Reshaping an antibody interface with the competence protein ComFB

The starting design was an antibody Fv, modelled with its heavy chain (HC) against the N-terminal region and a short helix of ComFB from Chromatiales, and its light chain (LC) across neighbouring helices.

Target: MNFDEIHNYYEQLVINYLVETAIQEHQLTDSDLIVDVACIALNRLPARYIRHDVDMAFFLTSHERLQMQHRVIQEIKTAITQVKARHAEDDLV

Starting design: VH: EVQLQESGTELVKPGASVKISCKASGYTFTDHYMHWVKQRPEQGLEWIGYIDPEKDEGKYNEKFKVKATLTADQSSSTAYMQLNSLTSEDSAVYFCKRDSSYRGRLEYWGQGTTLTVSS VL: DIELTQSPSSLSASLGGKVTITCKASQDIFIYLGWYQHKPGKGPRLLIHYTRNLLPGIPSRFRGSGSGRDYSFSISNLEGGDIATYYCLQYFAGFTFGGGTKLEIK

The predicted pose of the binder on its target:
């Protein structure tokens, strides 16, 4: 039995979009905040546990793939707003 | 250590069939899909398909759906690709490749099997 | 089907130099792009996955970038061991290789 391959399909989608956009589009440079954003976004995305990433390349329609990507982007933007709001409150203390 | 050992060089006549093997060692054979890739000098690399060795079920690039049949034998930890109705366009190097693990992201490739189809 | 147009098909550069290879997809592939190195007599080796993520053991002088349809791969501080053919691969929907780039070092 190999449980090491079980993962949520959205993990890499979230991580890769954040690494690409967090600094340049959202001015997030603190790695702890970026990881917090990933956690918040993942908790708002549906569970999609799989064993093989390659299955998603073949079992989804192009429309479904686009919808999943757009939702990832949406949930990341929401998570960034939430983290920035909490960070601003902490700075006032 | 993960190793993929392919069958040796094949010289075959047009119209025949050939079965190329890829013996896996160093990991649990059923935990990872096995992919097949075709290499020709002027066309580069083409993905043929993969086999799920646990279910003995595959997915194919549409271009190869009739040409290739992918199978797996769990008892010998060996993946197979049969190529049918061979023509000179089938002359190529054929690689097996284990898909990457999620955590390690490492891929493993066989050494390649050279297939020559000539009269 | 997603097509990848890889440019250039070949290039030549000096030791210690830098080269850049591009890969353009026929549609958005949302960073589902890898870069392979292929040397004669060996199987291809995956260098980069998800556009920019180096595999273990790959030096940071290899770099990937891009998004949408437009992706780039570069090698800095070129070494003789970098002589190879390089391929992009998309895995957003099915699997498609780029046409390859042969790198020679003078």
């Amino acid at each position: 039995m190999n449980f090491d391959e079980i993962h949520n399909y959205y993990e890499q989608l979230v991580i890769n979009y954040l690494v690409e956009t967090a600094i340049q589009e959202h001015q997030l440079t603190d790695s702890d905040l970026i990881v917090d954003v990933a956690c918040i976004a993942l908790n708002r995305l549906p569970a999609r546990y799989i064993r093989h990433d390659v299955d998603m390349a073949f079992f989804l329609t192009s429309h479904e793939r686009l919808q999943m990507q757009h939702r990832v982007i949406q949930e990341i933007k929401t998570a960034i707003t939430q983290v920035k709001a909490r960070h601003a409150e902490d700075d006032l203390v | 250590e993960v190793q993929l050992q392919e069958s040796g060089t094949e010289l075959v006549k047009p119209g025949a069939s050939v079965k190329i093997s890829c013996k896996a060692s160093g990991y649990t054979f059923t935990d990872h899909y096995m992919h097949w890739v075709k290499q020709r000098p002027e066309q580069g690399l083409e993905w043929i398909g993969y086999i799920d060795p646990e279910k003995d079920e595959g997915k194919y690039n549409e271009k190869f759906k009739v040409k290739a049949t992918l199978t797996a034998d769990q008892s010998s930890s060996t993946a197979y690709m049969q190529l049918n109705s061979l023509t000179s366009e089938d002359s190529a190097v054929y690689f097996c490749k284990r898909d990457s693990s999620y955590r390690g992201r490492l891929e493993y490739w066989g050494q390649g099997t050279t297939l020559t189809v000539s009269s | 089907d997603i097509e990848l147009t890889q440019s250039p098909s070949s290039l030549s550069a000096s030791l210690g130099g830098k080269v850049t290879i591009t890969c353009k997809a026929s549609q958005d592939i949302f960073i589902y792009l890898g870069w392979y190195q292929h040397k004669p007599g060996k199987g291809p080796r995956l260098l980069i996955h998800y556009t920019r993520n180096l595999l273990p053991g790959i030096p940071s002088r290899f770099r990937g970038s891009g998004s949408g349809r437009d992706y780039s791969f570069s090698i800095s501080n070129l070494e003789g061991g970098d002589i190879a053919t390089y391929y992009c691969l998309q895995y957003f929907a099915g699997f498609t290789f780029g046409g390859g780039t042969k790198l020679e070092i003078k």

Numbering is sequential along each chain; residues marked HC or LC are the antibody's, and all others are the target's. Aromatic side chains from both antibody chains gathered around Val54 and Phe58, with salt bridges to Arg51, Asp53 and Glu20 elsewhere in the interface. Every structure and binding change here was computed, with nothing measured at the bench.

We began with threonine in place of HC Gly58, which had no steady contact, glutamine in place of LC Arg52, which paired with Glu20, and leucine in place of LC Phe95, which lay against Val54 and Phe58. Predicted binding was essentially unchanged, so the starting sequence remained the working design. The salt bridge vanished and the leucine reached only Phe58, suggesting that neither lost contact was essential.

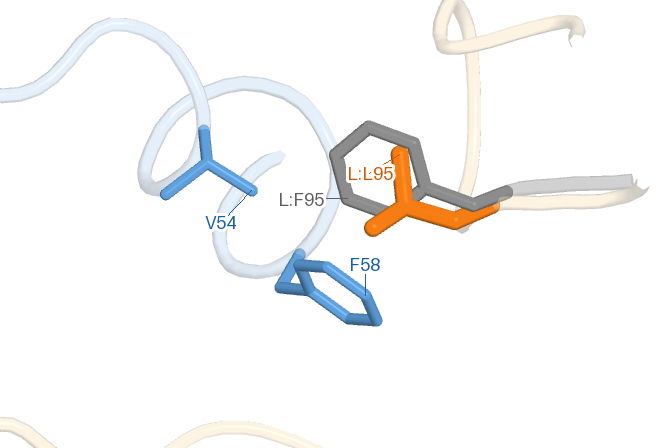
Leucine in place of LC Phe95 near Val54 and Phe58, with the old side chain gray, the new orange and the target's residues blue. Each close-up shows one of several predicted models, with close polar atoms joined by dashes; the description keeps to bonds found in a majority of the models.

Next came tyrosine in place of HC His32, which grazed Glu5 and His52, and glutamate in place of LC Ala93, which rested on Arg65. The pair seemed favorable to predicted binding and was kept. The tyrosine hydrogen-bonded to Asn2 and leaned on Glu5, while the glutamate bonded to Ser62 and formed a salt bridge with Arg65. Either longer, polar side chain could have helped.

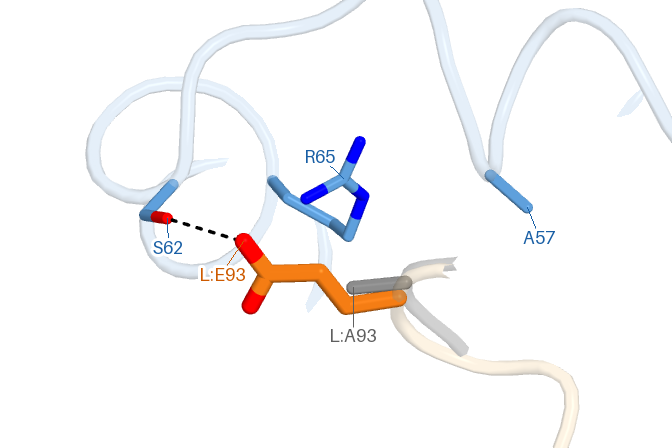
Glutamate in place of LC Ala93, with Ala57, Ser62 and Arg65.

We then tried phenylalanine in place of HC Tyr33, which covered His52 and Val54 and bonded to Asp55; arginine in place of LC Tyr32, which contacted Tyr9, Leu13 and Gln69; and tyrosine in place of LC Gly94, whose backbone bonded to Ala57. The variant behaved as a severely compromised binder in the model and was dropped. It had no reliable placement, though crowding at the glycine is one possible cause.

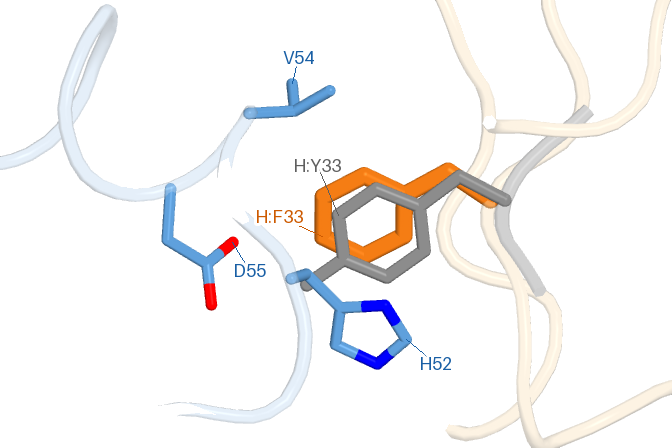
Phenylalanine in place of HC Tyr33, overlaid on the earlier pose, with His52, Val54 and Asp55.

Another step put isoleucine in place of HC Thr30, which brushed Arg51, and methionine in place of HC His35, which touched Val54. Predicted binding weakened sharply, and both were discarded. Neither new residue held a contact, and HC Glu54 lost its salt bridge to Arg51, hinting at a wider shift in the loops.

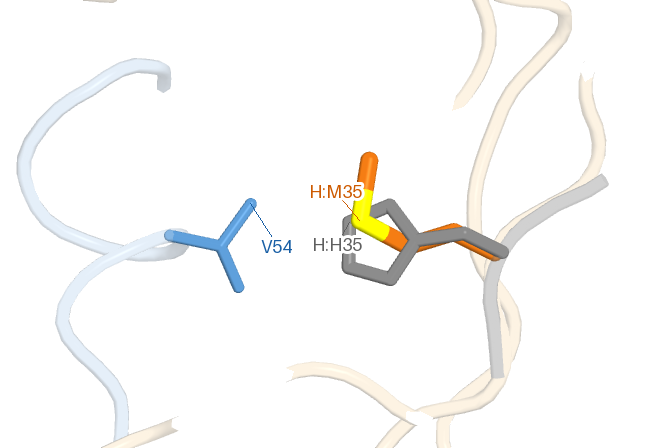
Methionine in place of HC His35, with Val54.

We next combined phenylalanine in place of HC His35 and leucine in place of HC Tyr50, both at Val54, with histidine in place of HC Tyr102, which contacted Glu5, His7, Glu11 and Gln12, and arginine in place of LC Ile31, which touched Asn16. The set appeared highly unfavorable to predicted binding and was dropped. Without a trustworthy pose, no single mutation could be blamed.

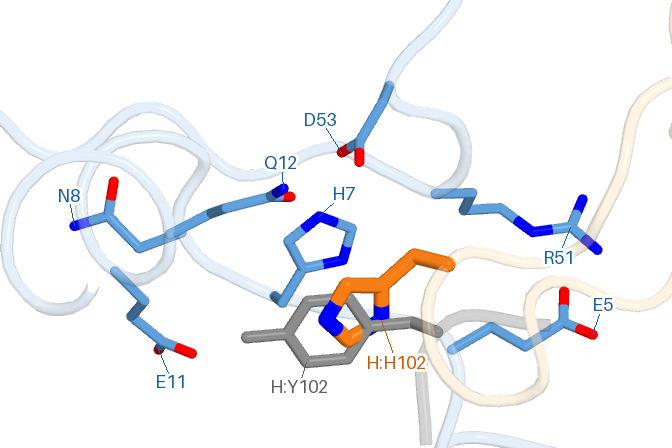
Histidine in place of HC Tyr102, with target residues including Glu5, His7, Glu11 and Gln12.

Then came lysine in place of HC Tyr50, which lay on Val54 and Phe58; leucine in place of LC Phe30, which spanned Leu66, Gln69, His70 and Ile73; and threonine in place of LC Tyr32, beside Tyr9, Leu13 and Gln69. This variant was modelled as a far poorer binder and set aside. Its position was uncertain, but losing aromatic surface while bringing charge to a hydrophobic patch was plausibly costly.

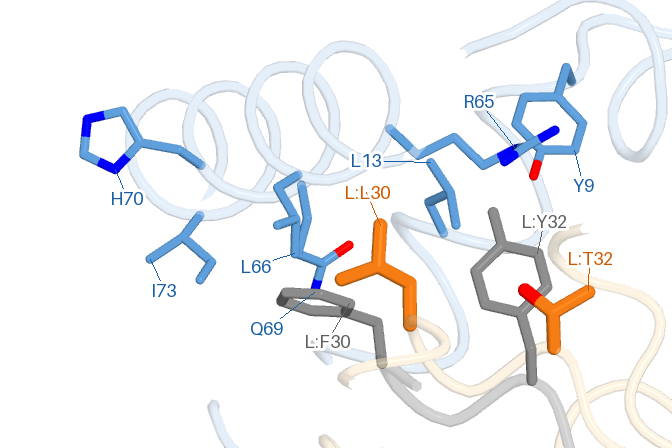
Leucine in place of LC Phe30 and threonine in place of LC Tyr32, near Tyr9, Leu13, Gln69 and Ile73.

We tried serine in place of HC Asp31, which skimmed Asn2, Arg51 and His52; glutamine in place of HC Tyr102, beside His7 and Glu11; and aspartate in place of LC Tyr50, which covered Gln12 and Asn16. Computed binding fell steeply, and none was kept. No dependable pose emerged; the new aspartate may have been repelled by nearby Asp53.

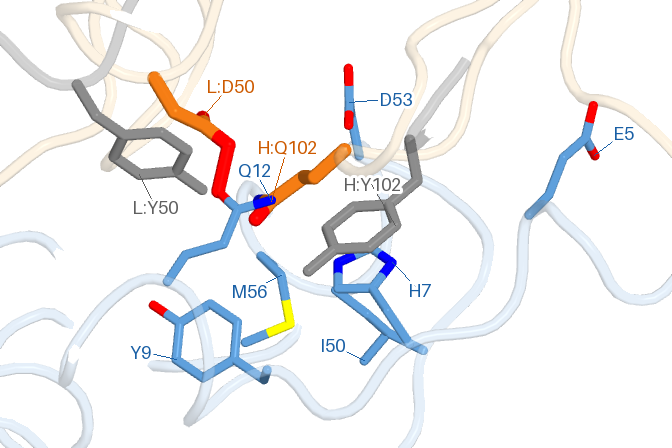
Glutamine in place of HC Tyr102 and aspartate in place of LC Tyr50, near His7, Gln12 and Asp53.

The following step placed glutamate in place of HC Asp99, isoleucine in place of HC Ser100 and lysine in place of HC Leu106, all with little or no target contact, plus asparagine in place of LC Tyr32, which bonded to Tyr9 and Gln69. These seemed favorable to predicted binding and entered the working design. The glutamate, one carbon longer, now hydrogen-bonded to His52. The asparagine gave up the tyrosine's bonds, but LC Asp28 reached Gln69 and LC Phe30 met Leu13, so a smaller residue may have let the loop resettle.

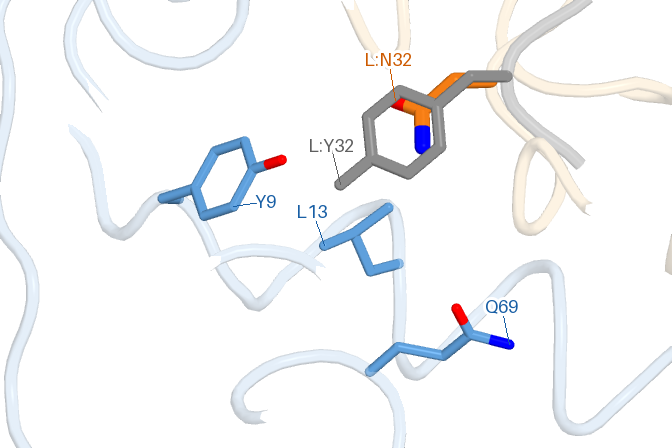
Asparagine in place of LC Tyr32, with Tyr9, Leu13 and Gln69.

Next were valine in place of LC Ile31, which lay against Leu13, Asn16 and Tyr17; histidine in place of LC Asn32, which grazed Leu13; and leucine in place of LC Phe95, at Val54 and Phe58. The variant behaved as an improved binder in the model and was carried forward. Valine kept the same partners, leucine retained Phe58, and histidine bonded to Tyr9 while resting on Leu13. That compact ring may have helped, though it was not tested alone.

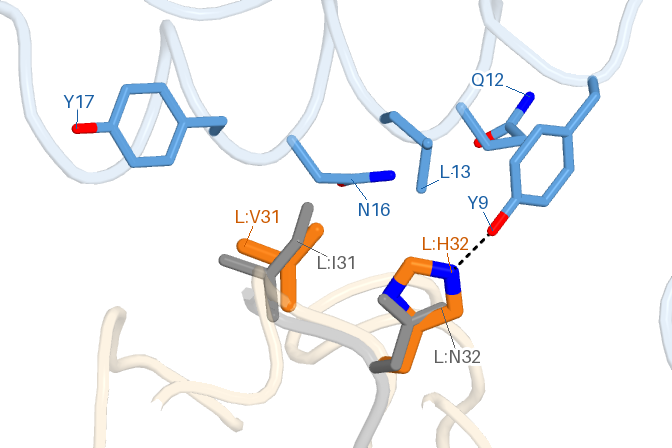
Valine in place of LC Ile31 and histidine in place of LC Asn32, near Tyr9, Leu13, Asn16 and Tyr17.

We then introduced histidine in place of HC Tyr32, on Glu5; arginine in place of HC Tyr102, at Glu5, His7 and Glu11; glycine in place of LC Glu93, at Ser62 and Arg65; and valine in place of LC Gly94, at Ala57. Predicted binding weakened, and the set was dropped. The bonds to Glu11, Ser62 and Ala57 and the Arg65 salt bridge disappeared, probably outweighing the valine's new contact with Phe58.

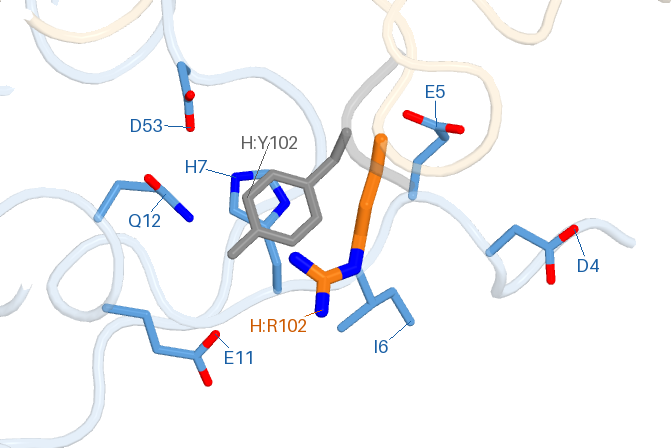
Arginine in place of HC Tyr102, with target residues including Glu5, His7 and Glu11.

Arginine in place of HC Tyr102 was also paired with glutamate in place of LC Asp28, which bonded to Gln69. This appeared unfavorable to predicted binding and was not retained. The glutamate lost Gln69, and the arginine missed Glu11 despite its complementary charge. HC Arg103 again traded its bonds to the Asp4 and Ile6 backbone for an Asp4 salt bridge, suggesting that the tyrosine helped position its neighbour.

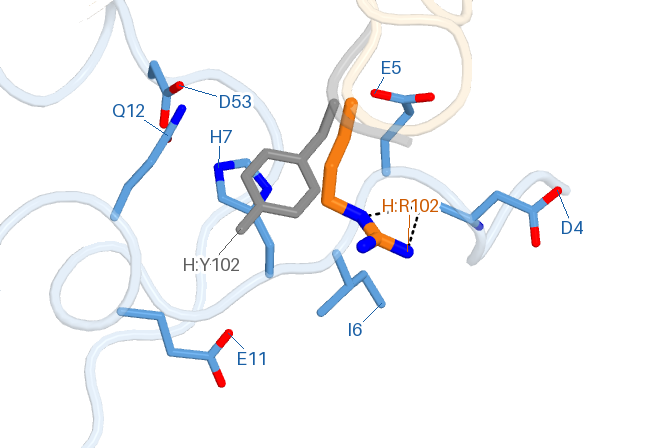
Arginine in place of HC Tyr102, near Asp4, Glu5, Ile6, His7 and Glu11.

We tried valine in place of LC His32, at Tyr9 and Leu13, and serine in place of LC Phe92, which lay on Arg65. The model rated this an equivalent binder, so the working design stood. Valine lost the Tyr9 bond, while serine kept the backbone bond to Arg65 and added its own, perhaps compensating.

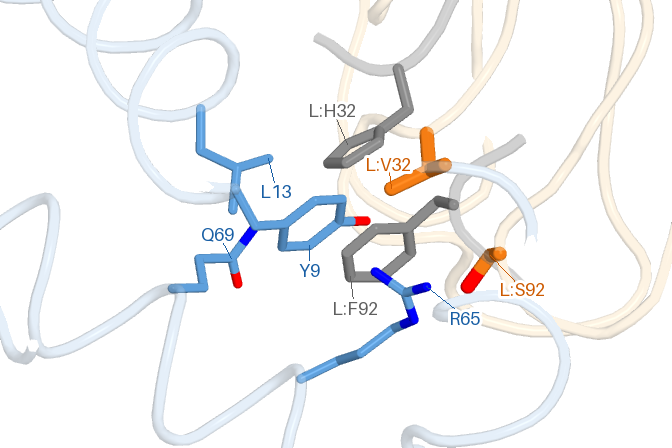
Serine in place of LC Phe92 and valine in place of LC His32, near Tyr9, Leu13 and Arg65.

Next came glutamine in place of HC Tyr33, at His52, Val54 and Asp55; serine in place of HC Tyr102, at Glu5, His7 and Glu11; and histidine in place of LC Tyr50, at Gln12, Leu13 and Asp53. Predicted binding was greatly weakened, and all were discarded. Glutamine still bonded to Asp55, serine to His7 and Asp53, and histidine's backbone to Asn16, but much of the packing was gone. Polar contacts apparently could not replace the broad rings.

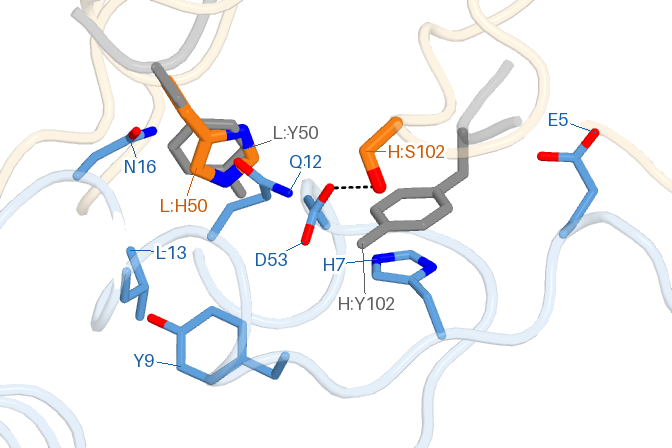
Histidine in place of LC Tyr50 and serine in place of HC Tyr102, near His7, Gln12, Asn16 and Asp53.

We revisited phenylalanine in place of HC Tyr33, with isoleucine in place of LC Tyr91, which brushed Ala57, and threonine in place of LC Glu93, the partner of Ser62 and Arg65. These seemed inconsequential for predicted binding and were not adopted. Phenylalanine preserved the packing while HC Tyr50 took over the Asp55 bond, suggesting that the ring mattered more than its hydroxyl. Threonine lost the salt bridge, which was apparently dispensable here.

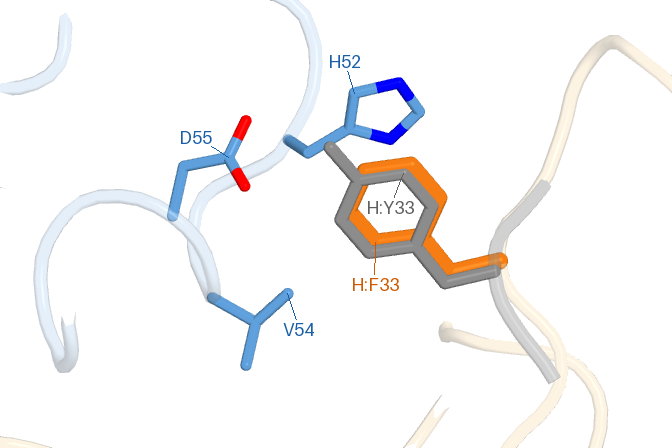
Phenylalanine in place of HC Tyr33, with His52, Val54 and Asp55.

We also tested isoleucine in place of HC Tyr50, on Val54 and Phe58, with asparagine in place of LC Glu93, at Ser62 and Arg65. The variant behaved as a compromised binder in the model and was dropped. Isoleucine kept both partners, while asparagine merely rested on Arg65. Since the salt bridge had just proved expendable, suspicion fell on the lost ring, although the contacts did not settle it.

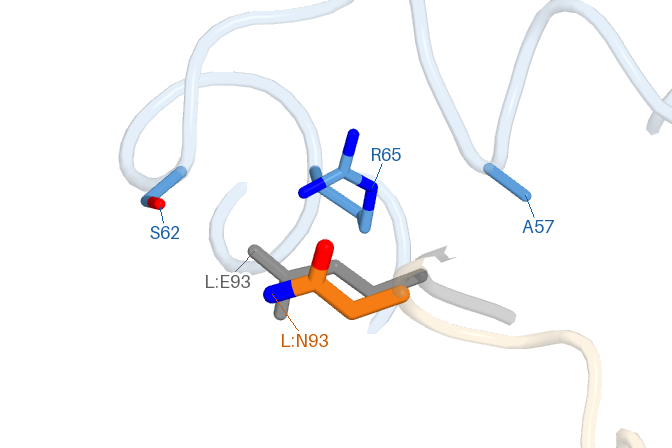
Asparagine in place of LC Glu93, with Ala57, Ser62 and Arg65.

The best design, predicted to bind far better than the start, therefore carried HC Tyr32, HC Glu99, HC Ile100 and HC Lys106, with LC Val31, LC His32, LC Glu93 and LC Leu95.

Final design: VH: EVQLQESGTELVKPGASVKISCKASGYTFTDYYMHWVKQRPEQGLEWIGYIDPEKDEGKYNEKFKVKATLTADQSSSTAYMQLNSLTSEDSAVYFCKREISYRGRKEYWGQGTTLTVSS VL: DIELTQSPSSLSASLGGKVTITCKASQDIFVHLGWYQHKPGKGPRLLIHYTRNLLPGIPSRFRGSGSGRDYSFSISNLEGGDIATYYCLQYFEGLTFGGGTKLEIK

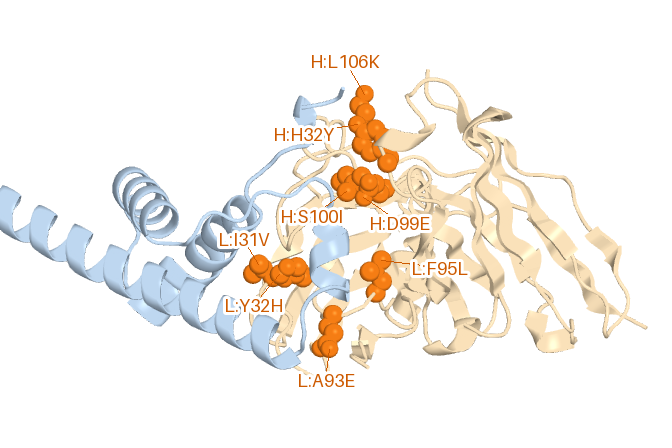
The final complex, with the target pale blue, the binder pale orange and side chains that differ from the start as orange spheres.

Although mutations always came in groups, the predictions favored aromatic rings at HC 33 and HC 50 over the His52 to Phe58 stretch, supported by HC Trp47 and HC His35. They favored HC Tyr102 beside His7 and Glu11, LC Tyr50 at Gln12 and Asp53, and hydrophobic LC Phe30 and LC Val31 against Leu13 and Tyr17. Around these, the preferred design used a compact residue at LC 32, glycine at LC 94 against Ala57, and acids reaching His52 from HC 99, Gln69 from LC 28 and, less critically, Arg65 from LC 93. What the predictions discouraged most consistently was exchanging the tyrosines at HC 33, HC 50, HC 102 and LC 50 for smaller polar, aliphatic or charged side chains.